# Side-chain swaps in a nanobody against an EssD-like protein

Our target is the type VII secretion system protein EssD-like domain-containing protein from *Acrocarpospora pleiomorpha*.

Target sequence: MYCNKQIPDDEEAAKYIKPPGWPKKNKLIGSQYEFARCHLIARQLGGAGKRDAGRDNLVTCYQKPVNNEYMKEIENDIRAAVEDGQNIGYTVIPEYDSDQSDKPDRIRMIAISGENDGLHVNACFLNQPVVQTNYGQNC

Starting nanobody, numbered sequentially along the chain: QVQLQESGGGLVQAGGSLRLSCAASGSILYISSMGWYRQAPGKQREFVAISKVAGTDYAGSVKGRFTISRDNAKNTVYLQMNSLEPEDTAVYYCNVEALRNSYWGQGTQVTVSA

Every structure and every effect on binding here comes from a computer prediction, not from measurement.

## Round 1: L29R and S32T

We begin in the binder's CDR1, where L29 packs against the target's N122, G136 and Q137, and S32 only grazes its E73 and D77. With both swaps, predicted affinity decreases. The variant has no reliable placement on the target. Arginine may be a poor substitute for a greasy packing residue, but we cannot separate the two changes.

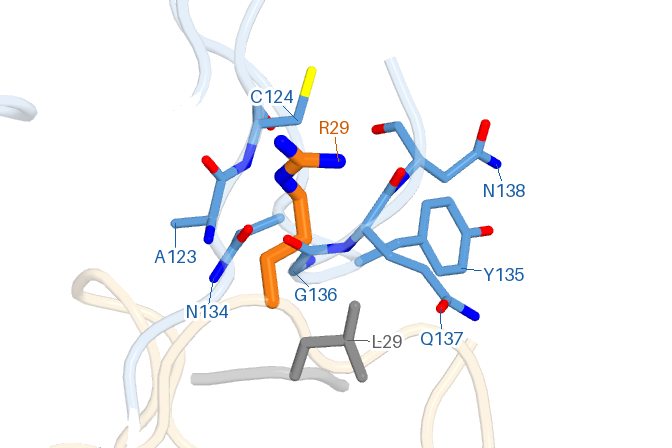
L29R, overlaid on the parent's pose near target N134 to N138, with the old side chain gray, the new one orange and target residues blue. The close-ups each come from a single predicted structure, whose polar contacts are dashed; only those that persist from model to model count as bonds in the text.

## Round 2: L99T

Over in CDR3, the binder's L99 rests on I74, in a target helix. With threonine here, predicted binding is reduced, and the model settles on no clear complex. Threonine is shorter and more polar, so it probably covers I74 less well.

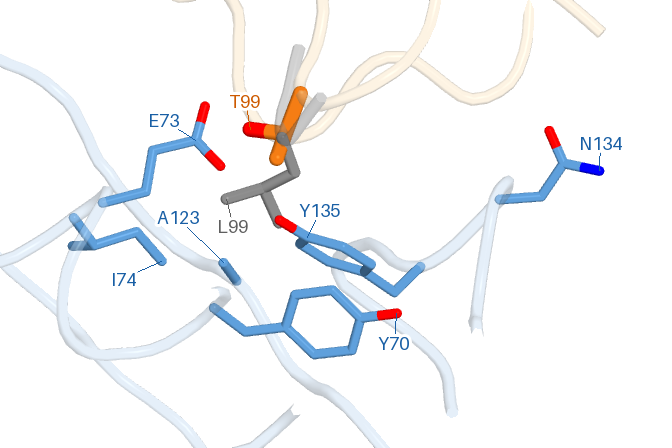
L99T near target Y70, E73 and I74.

## Round 3: L29H and L99Y

Now both leucines become rings: L29, which lies on the target's N122, G136 and Q137, and L99, which lies on its I74. The calculation disfavors the pair. The binding geometry becomes uncertain; flat, partly polar rings may fit poorly at either site.

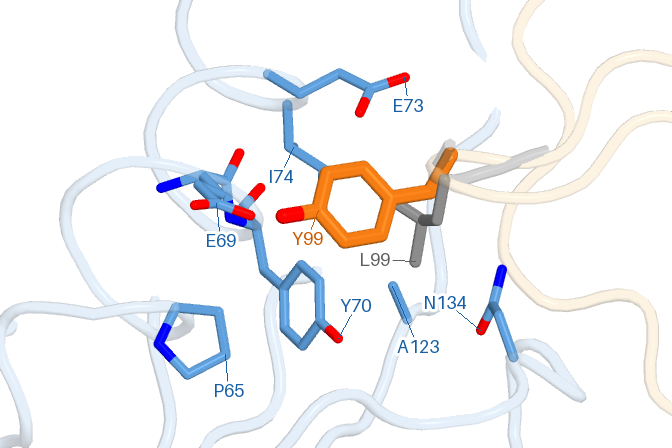
L99Y, overlaid on the parent's pose near target Y70, E73 and I74.

## Round 4: L99N

Asparagine keeps roughly the size of L99 but offers the target's I74 an amide. Predicted affinity decreases, again without a dependable pose. Taken with threonine, this suggests that the site needs hydrophobic surface as well as bulk.

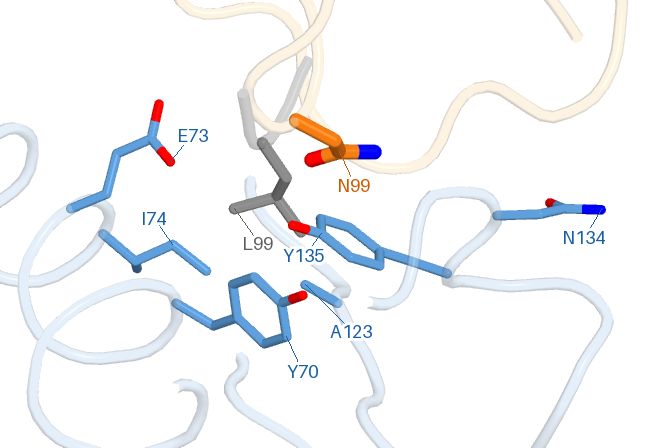
L99N beside target Y70, E73 and I74.

## Round 5: Y30N and R100M

The binder's Y30 packs on the target's I74, D77 and V121 and hydrogen-bonds to D77. Its R100 forms a salt bridge with target E69 and a backbone hydrogen bond to E73. Replacing both reduces predicted binding. We get no trustworthy complex to inspect. Losing the ring is a plausible cause, but the positive charge goes with it, so the starting design remains the parent without our knowing which matters.

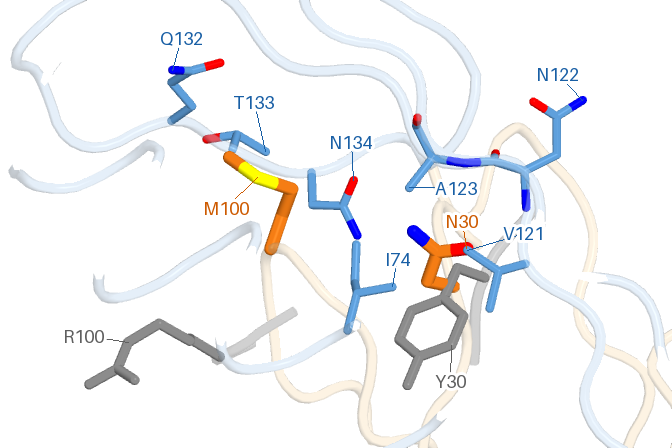
Y30N and R100M, overlaid on the parent's pose near target I74, V121 and T133.

## Round 6: T56K

T56, in the binder's CDR2, has no consistent contact with the target. With lysine, predicted affinity increases. K56 forms a salt bridge with D117 in a target loop, and the binder's L29 picks up target N134. A long, positive side chain can apparently reach an acid that threonine leaves unused. This becomes our parent.

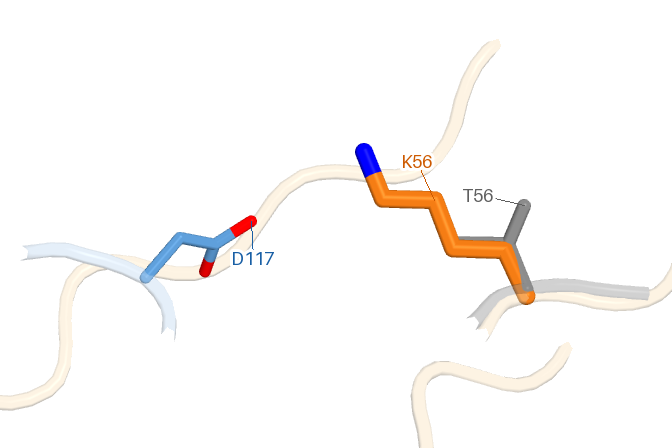
T56K with target D117.

## Round 7: I28K and L99F

In this parent, I28 just brushes the target's Y135 and Q137, while L99 packs on its E73 and I74. Predicted affinity decreases sharply with these swaps, and no convincing pose emerges. Phenylalanine is hydrophobic but may be the wrong shape; the added lysine could equally be responsible.

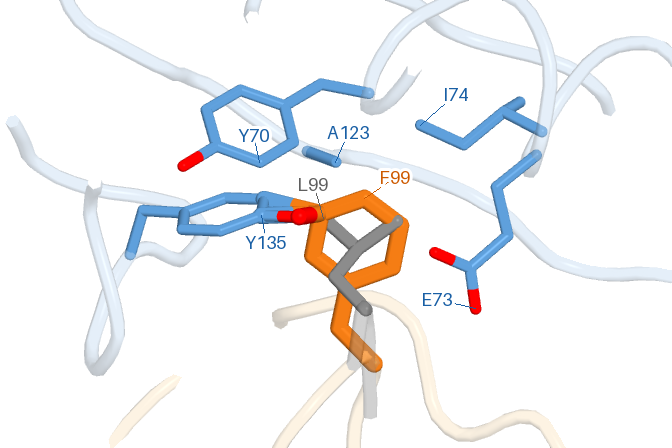
L99F near target Y70, E73 and I74.

## Round 8: L29I

The binder's L29 now sits against the target's N134 and Y135. Move its branch point to make isoleucine, and predicted binding is essentially unchanged. I29 keeps Y135 and lets go of N134, suggesting some tolerance among aliphatic shapes. The parent keeps leucine.

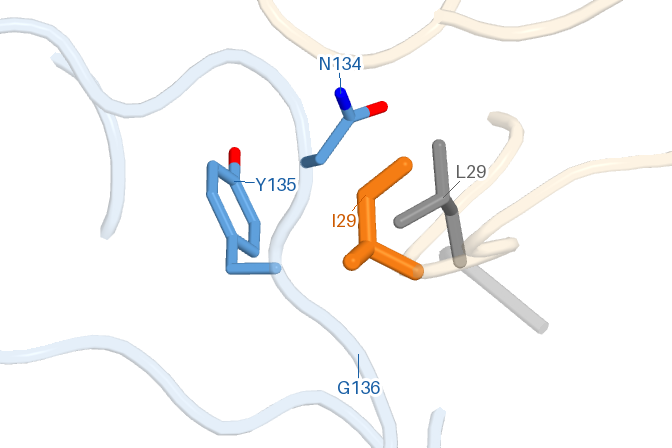
L29I beside target N134, Y135 and G136.

## Round 9: L99A and N101F

Here we shrink L99, which covers the target's E73 and I74, and enlarge N101, which hardly meets its Q132 and T133. This combination is disfavored by the calculation. A99 touches target Y135 in place of the helix, and F101 packs on T133. Those contacts may not make up for leaving I74, though neither swap is tested alone.

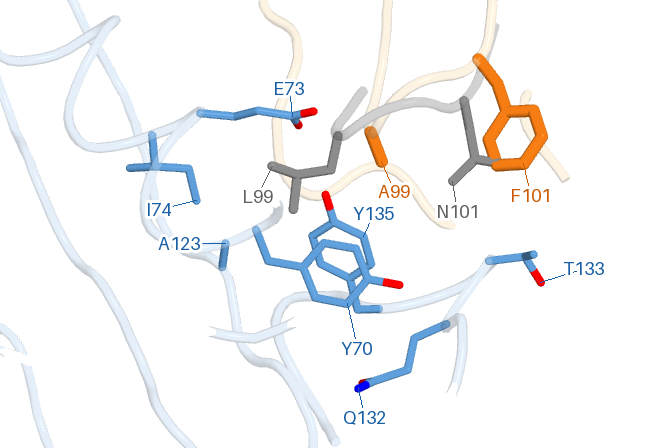
L99A and N101F, with target E73, I74, T133 and Y135.

## Round 10: L29M and V53A

We return to L29, on the target's N134 and Y135, and also change V53 in CDR2, which packs on target D77 and L119 and hydrogen-bonds to Q86 through its backbone. Predicted binding is improved.

M29 reaches the target's F125 and Q132 and makes a backbone-to-backbone hydrogen bond with Y135. A53 keeps D77 and Q86 but gives up L119, and its neighbor A54 leaves target D84. Flexible methionine may find more hydrophobic surface, and alanine may let CDR2 settle more comfortably. This round cannot divide the credit, and both go forward.

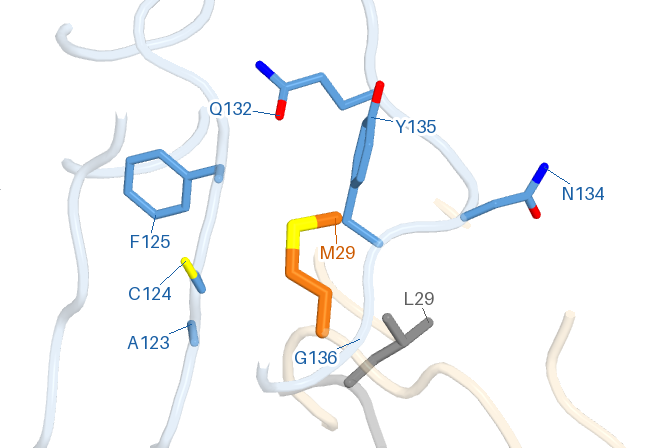
L29M near target F125, Q132 and Y135.

## Round 11: A53K

The binder's A53 lies against the target's D77, with its backbone bonded to Q86. What happens with a lysine next to that acid? Predicted affinity decreases steeply, and the model cannot place the binder with confidence. My inference is that there is too little room for a long side chain, whatever its charge.

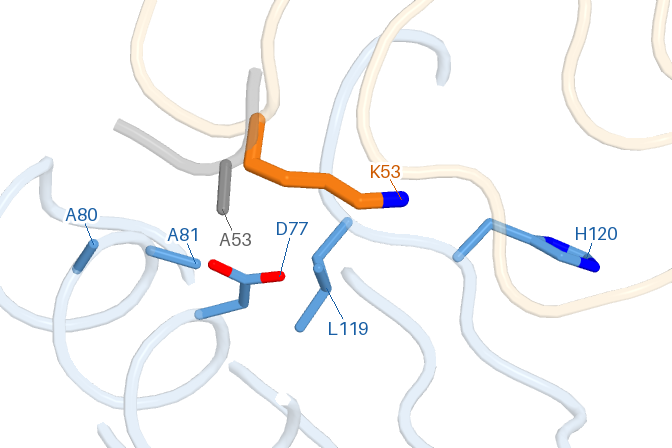
A53K among target D77, A80, A81 and L119.

## Round 12: R100D and N101F

These swaps reverse the charge of R100, salt-bridged to the target's E69, and put a ring at N101, which skims its T133. Predicted binding stays about the same. D100 sits near the like charge of E69, while F101 packs on target V131 and T133. Either the packing offsets the repulsion or the salt bridge contributes little. Neither swap is kept from this round.

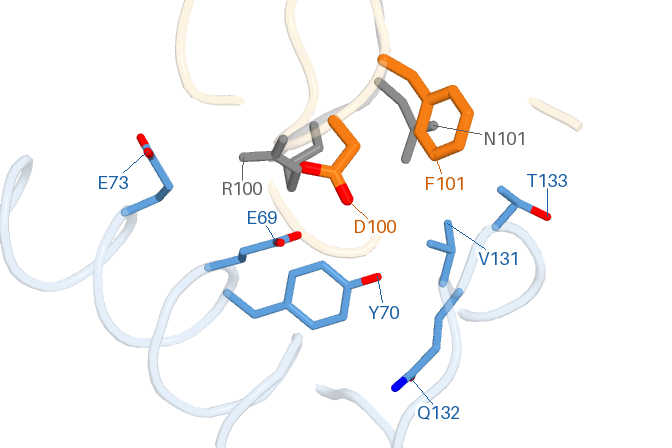
R100D and N101F, with target E69, V131 and T133.

## Round 13: S32R and R100D

Next, the same reversal at R100, the partner of target E69, comes with a swap at S32, which scarcely reaches the target's E73 and D77. The calculation favors this pair. R32 packs on E73 and forms salt bridges with both E73 and D77, while D100 now lies against target T133. Arginine seems well suited to this acidic helix face, although it is never tested alone. Both swaps join the parent.

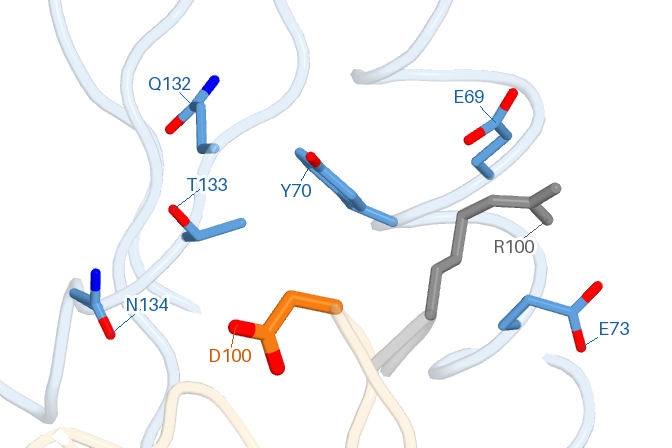
R100D near target E69, E73 and T133.

## Round 14: A98L

A98, in the binder's CDR3, makes no lasting contact with the target. On changing it to leucine, predicted affinity increases. L98 has no steady contact either; elsewhere, the binder's M29 gains target A123, and its A54 loses target A80. The contacts do not explain this result, though leucine might help shape the binder's own loops. We carry it forward.

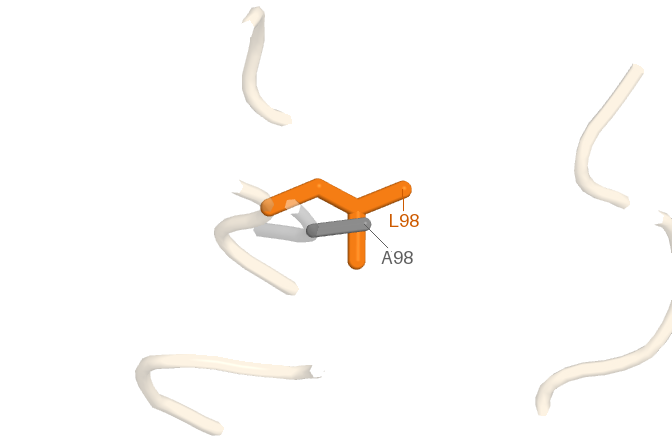
A98L, with no target residue close enough to be drawn.

## Round 15: A53V

This swap restores the original valine at A53, which touches the target's D77 and bonds to Q86. Predicted binding is reduced. V53 keeps those contacts and regains target L119, and the binder's A54 regains target D84. So more contact need not help. As with lysine, extra bulk probably hinders the fit of CDR2, and in this background alanine earns credit on its own.

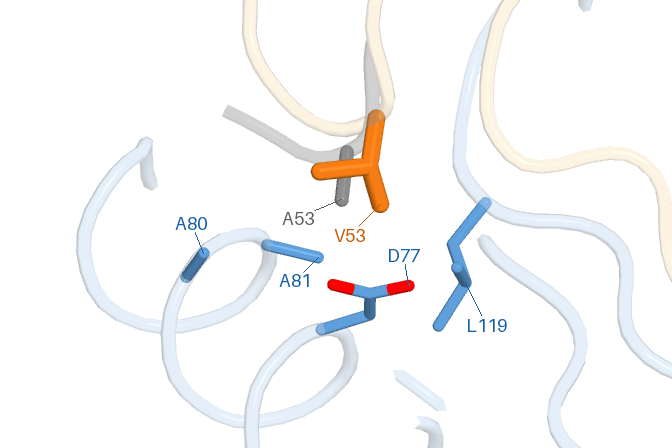
A53V among target D77, A80, A81 and L119.

## The resulting design

The best design is the one from round 14, carrying L29M, S32R, V53A, T56K, A98L and R100D. Its predicted binding is greatly improved over the start, and the modelled interface is moderately confident.

Final sequence: QVQLQESGGGLVQAGGSLRLSCAASGSIMYIRSMGWYRQAPGKQREFVAISKAAGKDYAGSVKGRFTISRDNAKNTVYLQMNSLEPEDTAVYYCNVELLDNSYWGQGTQVTVSA

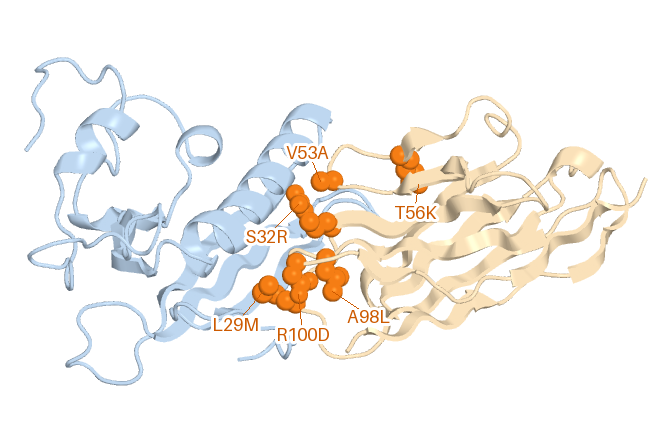
The whole final complex, with the target pale blue, the binder pale orange and side chains that differ from the start as orange spheres.

## What this target wants from a binder

The predictions favor hydrophobic cover for the target's I74. The binder's L99 packs there and on Y70 and E73, and every variant replacing it is disfavored, although only threonine and asparagine are tested alone. The binder's Y30 also covers target I74 and V121 and hydrogen-bonds to D77. At binder position 29, the favored designs use an aliphatic side chain, ultimately methionine against target A123, F125 and Y135.

They also favor long, positive side chains where there is room to reach the target's acids: K56 for D117 and, with less direct evidence, R32 for E73 and D77. The salt bridge to target E69 appears dispensable. Binder position 53 is best kept small, with its backbone bonded to target Q86, and leucine is preferred over alanine at 98. The binder's framework contributes too, with R70 hydrogen-bonding to target D117 and N72 to G118, though neither is varied.

What the predictions advise against is a polar residue at binder position 99 and bulk at 53, even when that bulk offers extra packing or a complementary charge.